Target, the UPF0235 protein ATL17_2809 from Maritalea: MAETELKAWRETRAGLLLFLKVTPNASRDEIGDIVADADGQGQLVVRVRAVPEKGKANKAVVKLLAKQLGCRASAIEVLKGETSRQKQVCIADLTEHELKALLI

Starting design, a 71-residue minibinder: SFARIRRMLNIALNQLRKGVSDERIREYFRGYASERERMLRQLEEYLREHYAGMSPDQQRVADLALEVFQQ

In silico complex, binder last:
């Protein structure tokens, strides 16, 4: 597996599905690097200052992504992992080109 | 709707604020080449209303986008 080809997303008809590894209680809100999970699936590290209480970290993740992309929070939906640090979010109408540009 | 234009410009703004060079930001805008004419028309329409209210950084990325799409 090439380090530069580890993907933390999948294209869907609605936009991009992102695989996130969320670190709560961080010193700052930030998008980090892509890391592999145990199955080799890429996960985008997202750090948030929010506490790991149910819902607060999710809201902080959505707010950070919406701010970075300049989109409404309603364009971002947490599909899986509402209570897990490993989350899946869908971002409506986002393209791979745009995500890659955001991550540099 | 201007959602795509806003997203395009905001991604470039993020790059600018991280210290990404103007030339790399131009490369990002060139990634829209297959839709250049449509994007230019929508961008010009958007900027007629919003450019004057933009910050200097926002205006800089908008200017880079216009430069690329007008070629």
């Amino acid at each position: 597996m090439a380090e530069t080809e580890l993907k933390a997303w999948r294209e869907t008809r609605a936009g991009l599905l992102l695989f996130l590894k969320v670190t709560p209680n961080a010193s700052r809100d930030e998008i980090g690097d892509i890391v592999a999970d145990a199955d080799g699936q890429g996960q985008l590290v997202v750090r948030v200052r929010a506490v790991p209480e149910k819902g607060k970290a999710n809201k902080a993740v959505v707010k950070l992504l919406a701010k970075q992309l300049g989109c409404r929070a309603s364009a971002i939906e947490v599909l899986k992992g509402e209570t897990s640090r490993q989350k899946q979010v869908c971002i409506a109408d986002l393209t791979e080109h745009e995500l890659k540009a955001l991550l540099i | 709707s201007f959602a795509r234009i806003r997203r395009m410009l905001n991604i470039a703004l993020n790059q600018l604020r991280k210290g990404v060079s103007d030339e790399r930001i131009r490369e990002y805008f060139r990634g829209y080449a297959s839709e250049r004419e449509r994007m230019l028309r929508q961008l010009e329409e958007y900027l007629r209303e919003h450019y004057a209210g933009m910050s200097p950084d926002q205006q800089r990325v908008a200017d880079l986008a216009l430069e690329v799409f007008q070629q």

The site on the target spanned two helical stretches, Lys67 to Leu69 and His97 to Leu103, along with Ala92 on a strand and the loop residues Gly70, Asp93, Leu94 and Ile104. Leu69, Ala101 and Leu102 offered nonpolar surface, and Glu98 a negative charge. The binder met this site with Arg7, Asn10, Ile11, Asn14, Gln15 and Lys18 from helix 1, and with Tyr28 and Tyr32 from helix 2.

Every structure and binding effect described here was predicted by computation, not measured. Each mutant was made from the best design so far, called the parent, and compared with it.

## Mutant 1: Tyr28Arg

Tyr28Arg left the parent as by far the better predicted binder. On helix 2, Tyr28 had rested against target His97 and Ala101, with a hydrogen bond from its backbone to His97. The mutant could not be placed reliably on the target, so its contacts were unknown. A flexible, charged side chain was probably a poor substitute for the ring. The change was dropped.

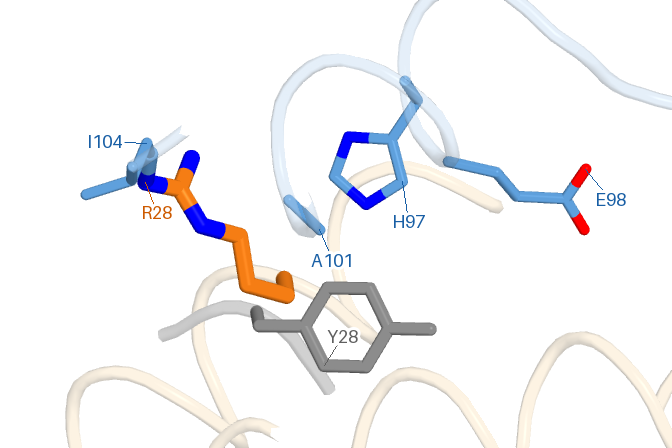
Tyr28Arg, with the old side chain in gray, the new one in orange, and target His97, Glu98, Ala101 and Ile104 in blue. The close-ups each come from a single predicted structure, whose polar contacts are dashed; only those that persist from model to model count as bonds in the text.

## Mutant 2: Ile11His and Tyr32Arg

Computed affinity following Ile11His and Tyr32Arg turned out much lower. Ile11 on helix 1 had sat against target Leu69, Glu98 and Ala101, while Tyr32 on helix 2 had covered target His97 and Glu98 and hydrogen-bonded to the latter. No trustworthy bound structure emerged. Both changes put more polar groups at packing positions, but their effects could not be separated. Neither was kept.

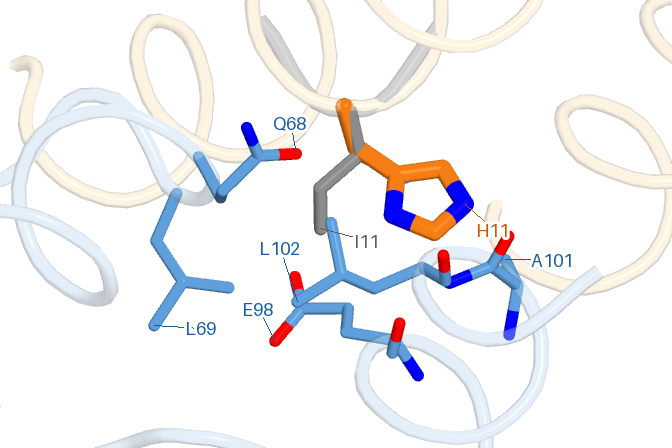
Ile11His, with the mutant laid onto the parent's pose, near target Gln68, Leu69, Glu98, Ala101 and Leu102.

## Mutant 3: Asp22Tyr

With Asp22Tyr installed, the design was predicted to be a roughly equivalent binder. Neither residue at this helix 2 position made lasting contact with the target, so the new ring apparently had nothing there to engage. The parent was retained.

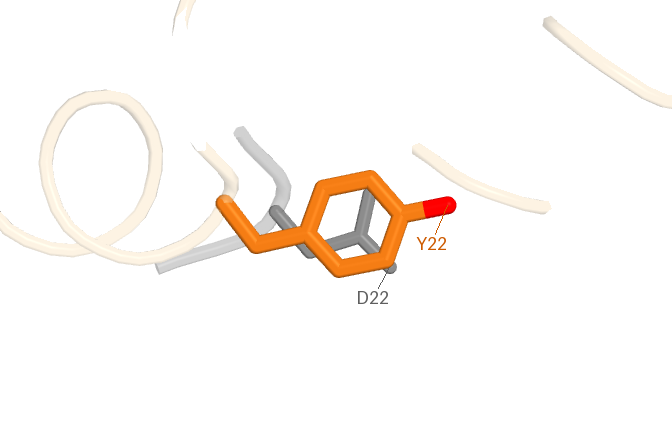
Asp22Tyr, with no target residue close enough to draw.

## Mutant 4: Arg24Gln and Gln59Arg

With Arg24Gln and Gln59Arg, predicted binding improved. The pair removed a positive charge from helix 2 and added one to helix 4. Neither position held a steady contact with the target before or after, so the contacts did not explain the gain, and neither change could be credited alone. This mutant became the parent.

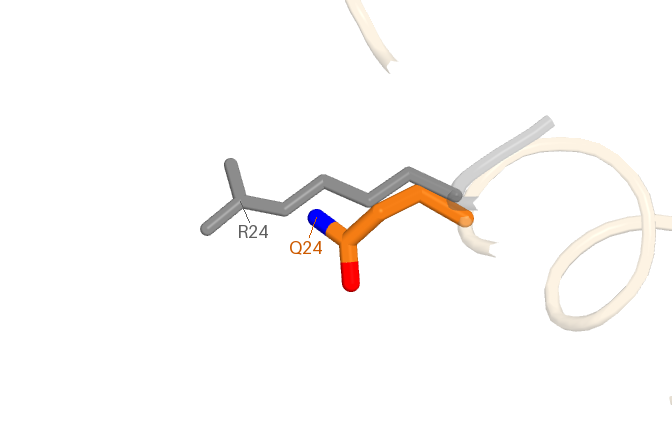
Arg24Gln, with no target residue within drawing range.

## Mutant 5: His50Arg

With His50Arg, the binder was expected to bind about as avidly as before. Arginine brought a longer, more consistently charged side chain to helix 3, but like the histidine it found no stable partner on the target. The change was not kept.

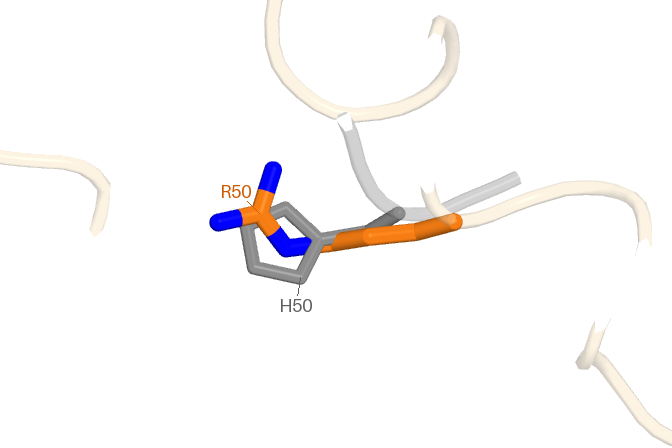
His50Arg, too far from the target for any of its residues to appear.

## Mutant 6: Tyr32Lys

After Tyr32Lys, the target was predicted to be held far more weakly. Lysine formed a salt bridge with target Glu98, replacing the tyrosine's hydrogen bond to that residue and its packing against His97 and Glu98. Binder Asn10 also lost its contacts with target Gln68 and Leu69, and binder Tyr28 its backbone hydrogen bond. New contacts, including bonds from binder Arg6 and Arg7 to the target backbone at Gly70 and Ala92, did not make up the difference. The tyrosine seemed to be worth more here than a complementary charge, and it stayed.

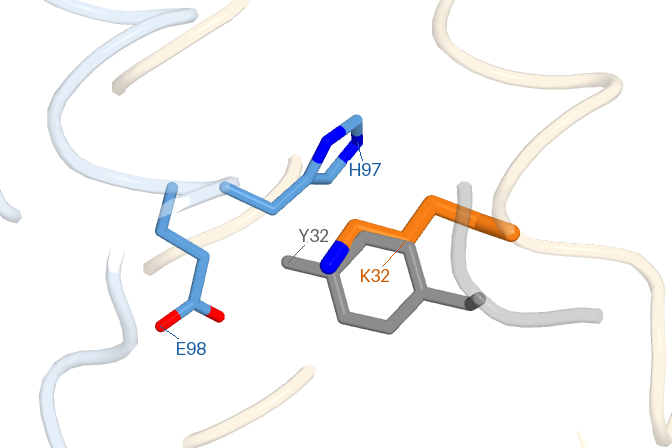
Tyr32Lys beside target His97 and Glu98.

## Mutant 7: Tyr32Trp

Tyr32Trp left the parent far ahead in predicted binding. Tryptophan still lay against target His97 and Glu98, but the hydrogen bond to Glu98 was gone, and binder Arg7 lost its packing against target Leu94. An aromatic ring alone appeared insufficient: the missing hydroxyl, the extra bulk or both could have been responsible. The change was discarded.

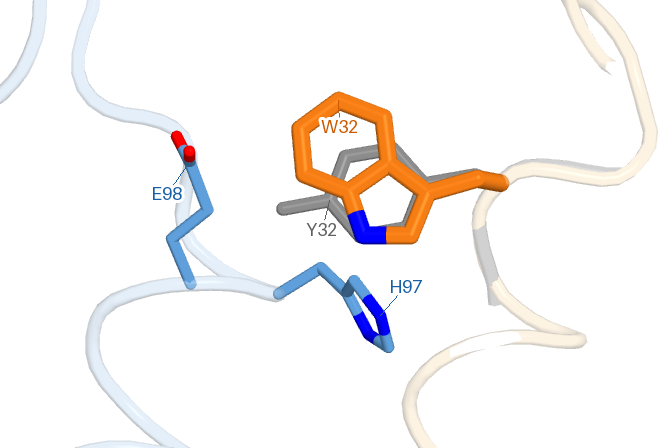
Tyr32Trp with target His97 and Glu98.

## Mutant 8: Asn14Val

Modelled affinity following Asn14Val came out higher. On helix 1, asparagine had made a hydrogen bond to target Gln68. Valine gave that up and nestled against both Gln68 and Leu102. A surface hydrogen bond competes with water and often yields little, so covering the leucine with a small nonpolar group was plausibly the better trade. Val14 was carried forward.

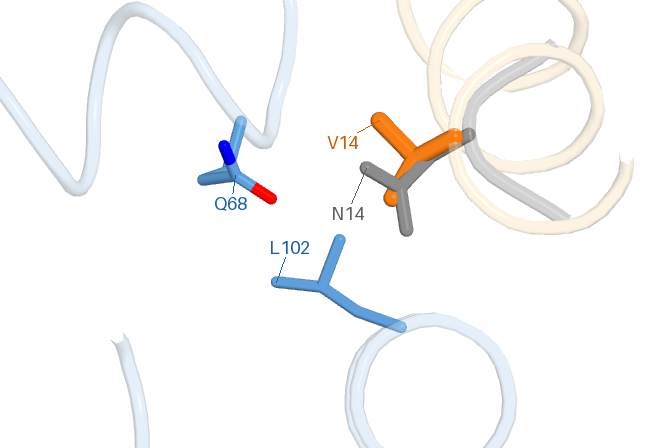
Asn14Val next to target Gln68 and Leu102.

## Mutant 9: Ala52Pro

With Ala52Pro in place, the mutant was computed to be about as good a binder as the parent. Proline can disrupt a helix, but any such effect in helix 3 did not show in the outcome. Neither residue engaged the target consistently, and Ala52 was retained.

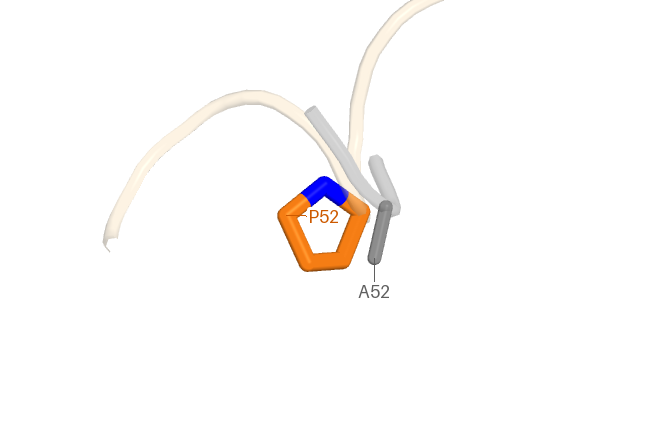
Ala52Pro, with no target residue near enough to show.

## Mutant 10: Asn10His

With Asn10His, predicted binding weakened. From helix 1, Asn10 had hydrogen-bonded to the target backbone at both Lys67 and Gln68 while leaning on Leu69 and Gly70. Histidine preserved the packing and the bond to Lys67, but not the bond to Gln68. The compact amide probably fitted this stretch of backbone better than the ring did. The parent stood.

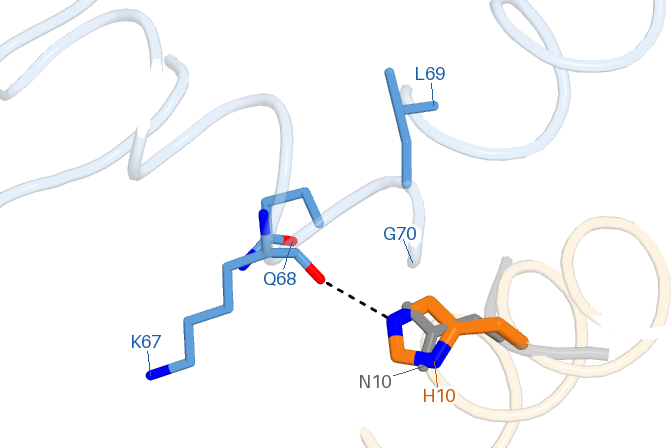
Asn10His alongside target Lys67, Gln68, Leu69 and Gly70.

## Mutant 11: Gln15Met

With Gln15Met, the binder was expected to bind the target more avidly. Gln15 on helix 1 had touched target Ala101 and hydrogen-bonded to its backbone. Methionine kept only the packing. Since no new partner appeared, the gain may have come from covering the alanine without the cost of stripping water from an amide. Met15 joined the parent.

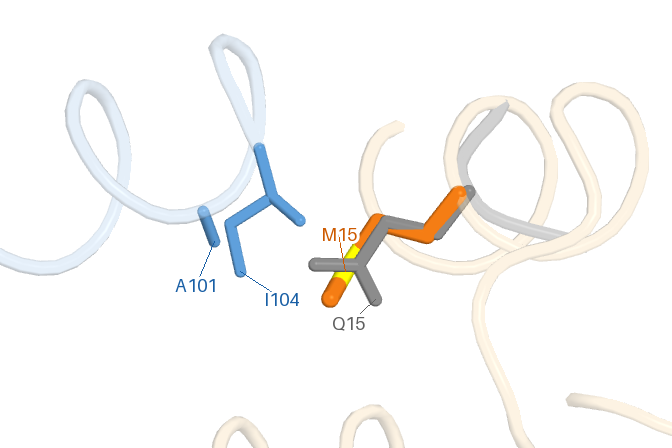
Gln15Met near target Ala101 and Ile104.

## Mutant 12: Arg6Gln

After Arg6Gln, the target was held about equally tightly in the prediction. Arginine at this helix 1 position only grazed target Gly70, and glutamine did the same, suggesting that the charge contributed little. The change was not adopted.

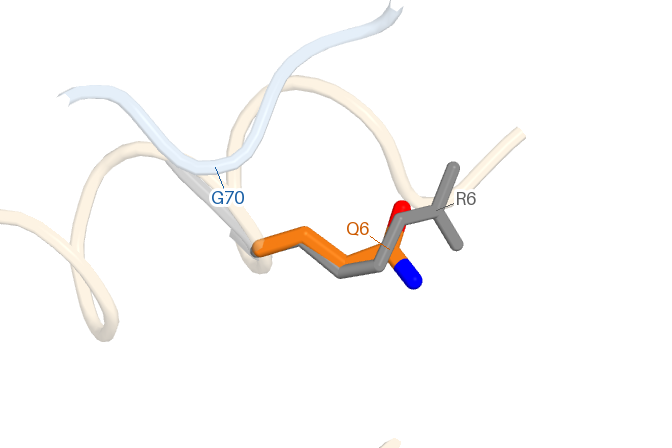
Arg6Gln near target Gly70.

## Mutant 13: Val14Ser and Glu27Gln

Against Val14Ser and Glu27Gln together, the parent remained much the better predicted binder. Serine scarcely reached target Gln68 and Leu102, where valine had fitted closely. On helix 2, position 27 brushed target His97 with either side chain, and elsewhere binder Arg7 gained packing against target Leu94. The lost nonpolar contact at position 14 was the likelier cause, though neither change was tested alone. Both were dropped.

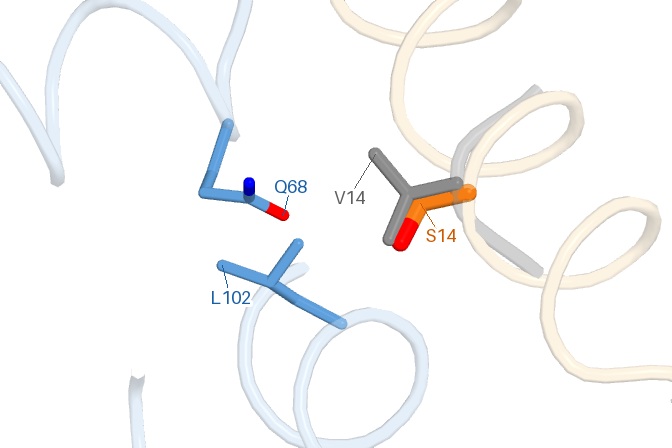
Val14Ser with target Gln68 and Leu102.

## Mutant 14: Tyr28Lys

Predicted affinity following Tyr28Lys was far lower. As with arginine at this position, no dependable bound arrangement was found. Two long, positive side chains had now fared similarly, which suggested that the surface of target His97 and Ala101 was better served by the tyrosine ring. Tyr28 stayed.

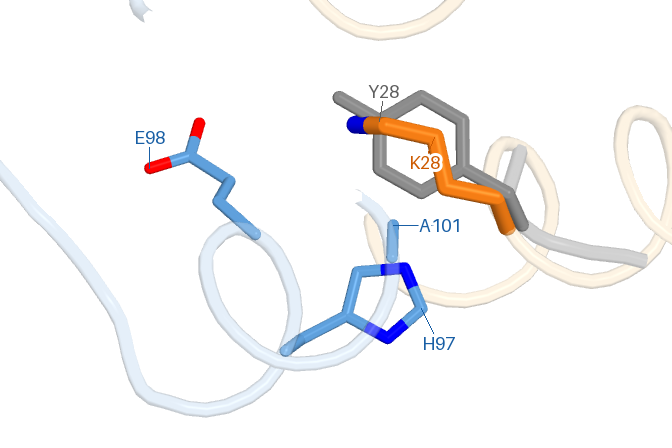
Tyr28Lys beside target His97, Glu98 and Ala101.

## Mutant 15: Tyr32His

With Tyr32His installed, the design was modelled as an inferior binder. The smaller ring made only glancing contact with target His97 and Glu98 and lacked the hydrogen bond to Glu98. The penalty was milder than with lysine or tryptophan, but all three pointed to the value of tyrosine's combined packing and hydrogen bonding. The change was set aside.

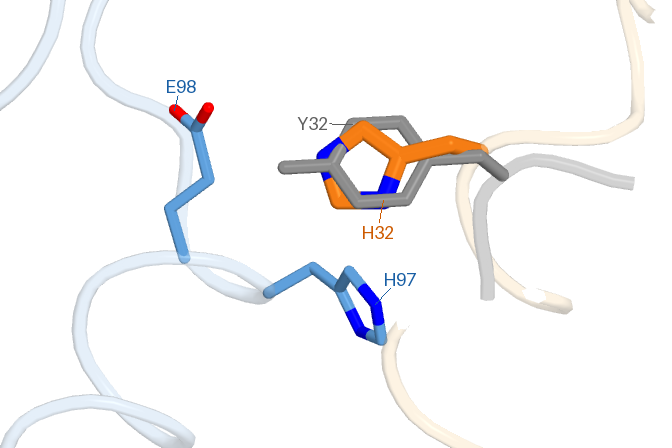
Tyr32His next to target His97 and Glu98.

## Mutant 16: Arg6Met

With Arg6Met, computed binding held roughly steady. Methionine lost even the arginine's faint contact with target Gly70. Together with the glutamine result, this marked binder position 6 as tolerant and peripheral. The parent kept Arg6.

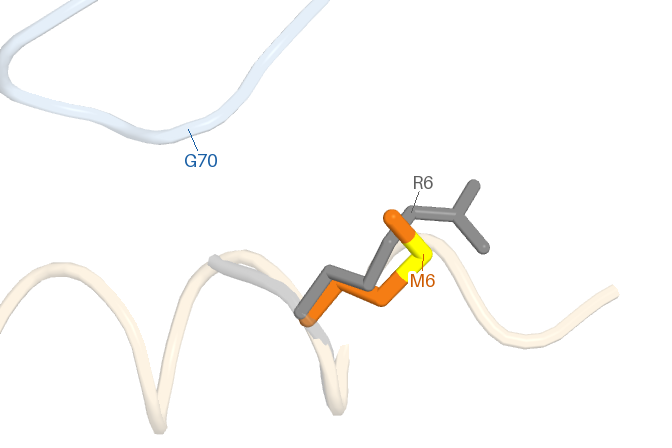
Arg6Met with target Gly70.

## Mutant 17: Tyr28Ile and Gly31Ala

With Tyr28Ile and Gly31Ala, the binder was predicted to bind much less avidly. Isoleucine still met target Ala101 but lost both contacts with His97. One turn along helix 2, alanine settled against that histidine, which glycine had hardly reached. On helix 1, Ile11 lost its packing against target Leu102, and Val14 against target Gln68. Removing the ring may have shifted how the binder sat, although the added methyl group could also have done so. Neither change was kept.

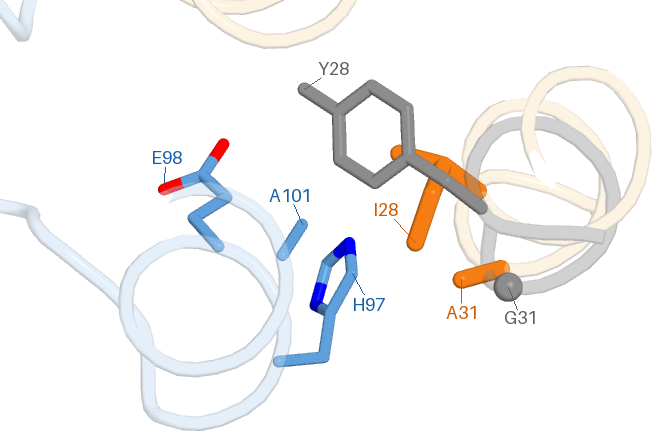
Tyr28Ile and Gly31Ala near target His97, Glu98 and Ala101.

## Mutant 18: Arg7Tyr

After Arg7Tyr, the modelled hold on the target was far weaker. Arg7 on helix 1 had lain along target Glu98, formed a salt bridge with it and hydrogen-bonded to the backbone of Asp93. Tyrosine instead contacted target Leu69 and Cys71 and bonded to the backbone of Ala92. Binder Arg4 took over both of the old polar links, but binder Asn10 lost its bond to target Lys67, and binder Val14 its contact with target Gln68. Supplying those links from another position apparently did not preserve the fit of helix 1. Arg7 was retained.

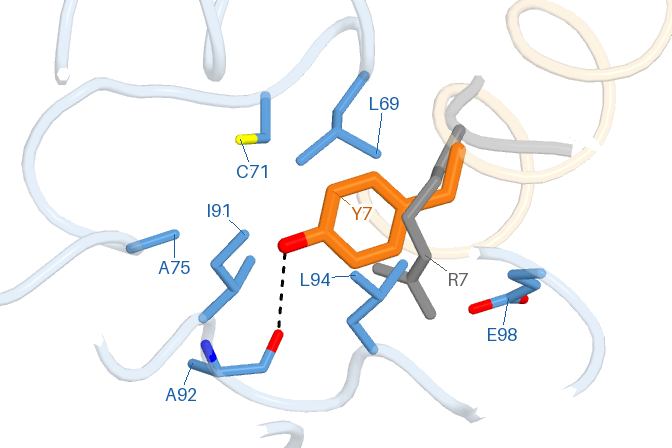
Arg7Tyr among target residues including Leu69, Cys71, Ala92, Leu94 and Glu98.

## Mutant 19: Val14Asn

Val14Asn, a return to the starting residue, left the parent the better predicted binder by a wide margin. Asparagine hydrogen-bonded to the side chain and backbone of target Gln68, and binder Arg4 gained a salt bridge with target Glu98. However, the valine's packing against target Gln68 and Leu102 disappeared, as did that of binder Ile11 against Leu102 and binder Met15 against Ala101. Positions 11, 14 and 15 seemed to work as one nonpolar patch, for which extra polar bonds were no substitute. Val14 stayed.

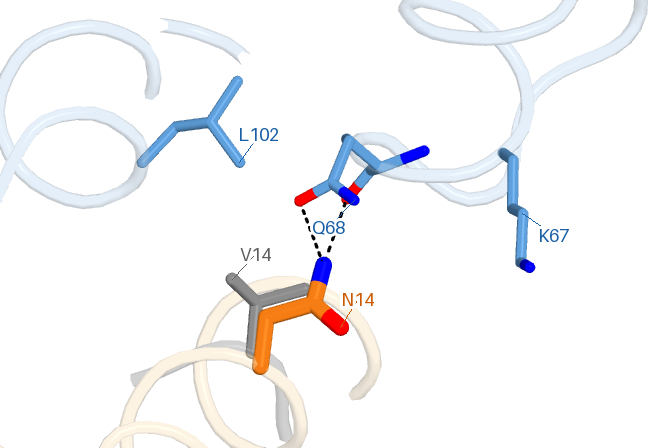
Val14Asn beside target Lys67, Gln68 and Leu102.

## Final design

The best design overall: SFARIRRMLNIALVMLRKGVSDEQIREYFRGYASERERMLRQLEEYLREHYAGMSPDQRRVADLALEVFQQ

It carried Asn14Val, Gln15Met, Arg24Gln and Gln59Arg. Its predicted binding was far better than that of the starting design, and its interface was modelled with confidence.

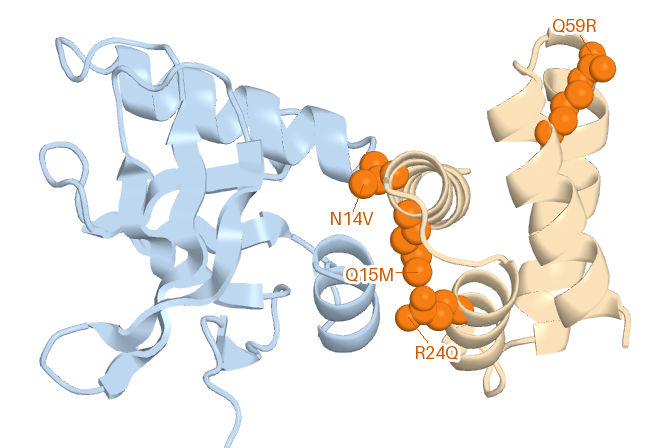
The final complex, with the target in pale blue, the binder in pale orange and the side chains that differ from the start as orange spheres.

## What the predictions favored

The predictions favored a nonpolar center on binder helix 1, with Ile11, Val14 and Met15 together covering target Leu69, Ala101 and Leu102. At positions 14 and 15, hydrophobic side chains did better than amides, even at the cost of hydrogen bonds.

Around that center, the favored design kept well-placed polar groups: Arg7 for target Glu98 and the Asp93 backbone, and Asn10 for the target backbone at Lys67 and Gln68. Binder Lys18 bonded to the target backbone at Leu102 and Ile104 but was never varied, and binder Ile11 was changed only as part of a pair. On helix 2, tyrosine was preferred over everything tried at both 28 and 32, the first covering target His97 and Ala101, the second covering His97 and Glu98 while hydrogen-bonding to the glutamate.

The predictions argued against replacing either tyrosine with a positive residue, even beside target Glu98, and against tryptophan or histidine at binder position 32, tyrosine at 7, histidine at 10 and a polar side chain at 14. The changes tried at binder positions 6, 22, 50 and 52 made little difference. Overall, this target appeared to reward close nonpolar packing near Ala101 and Leu102, with the surrounding tyrosines and polar anchors of the binder left intact.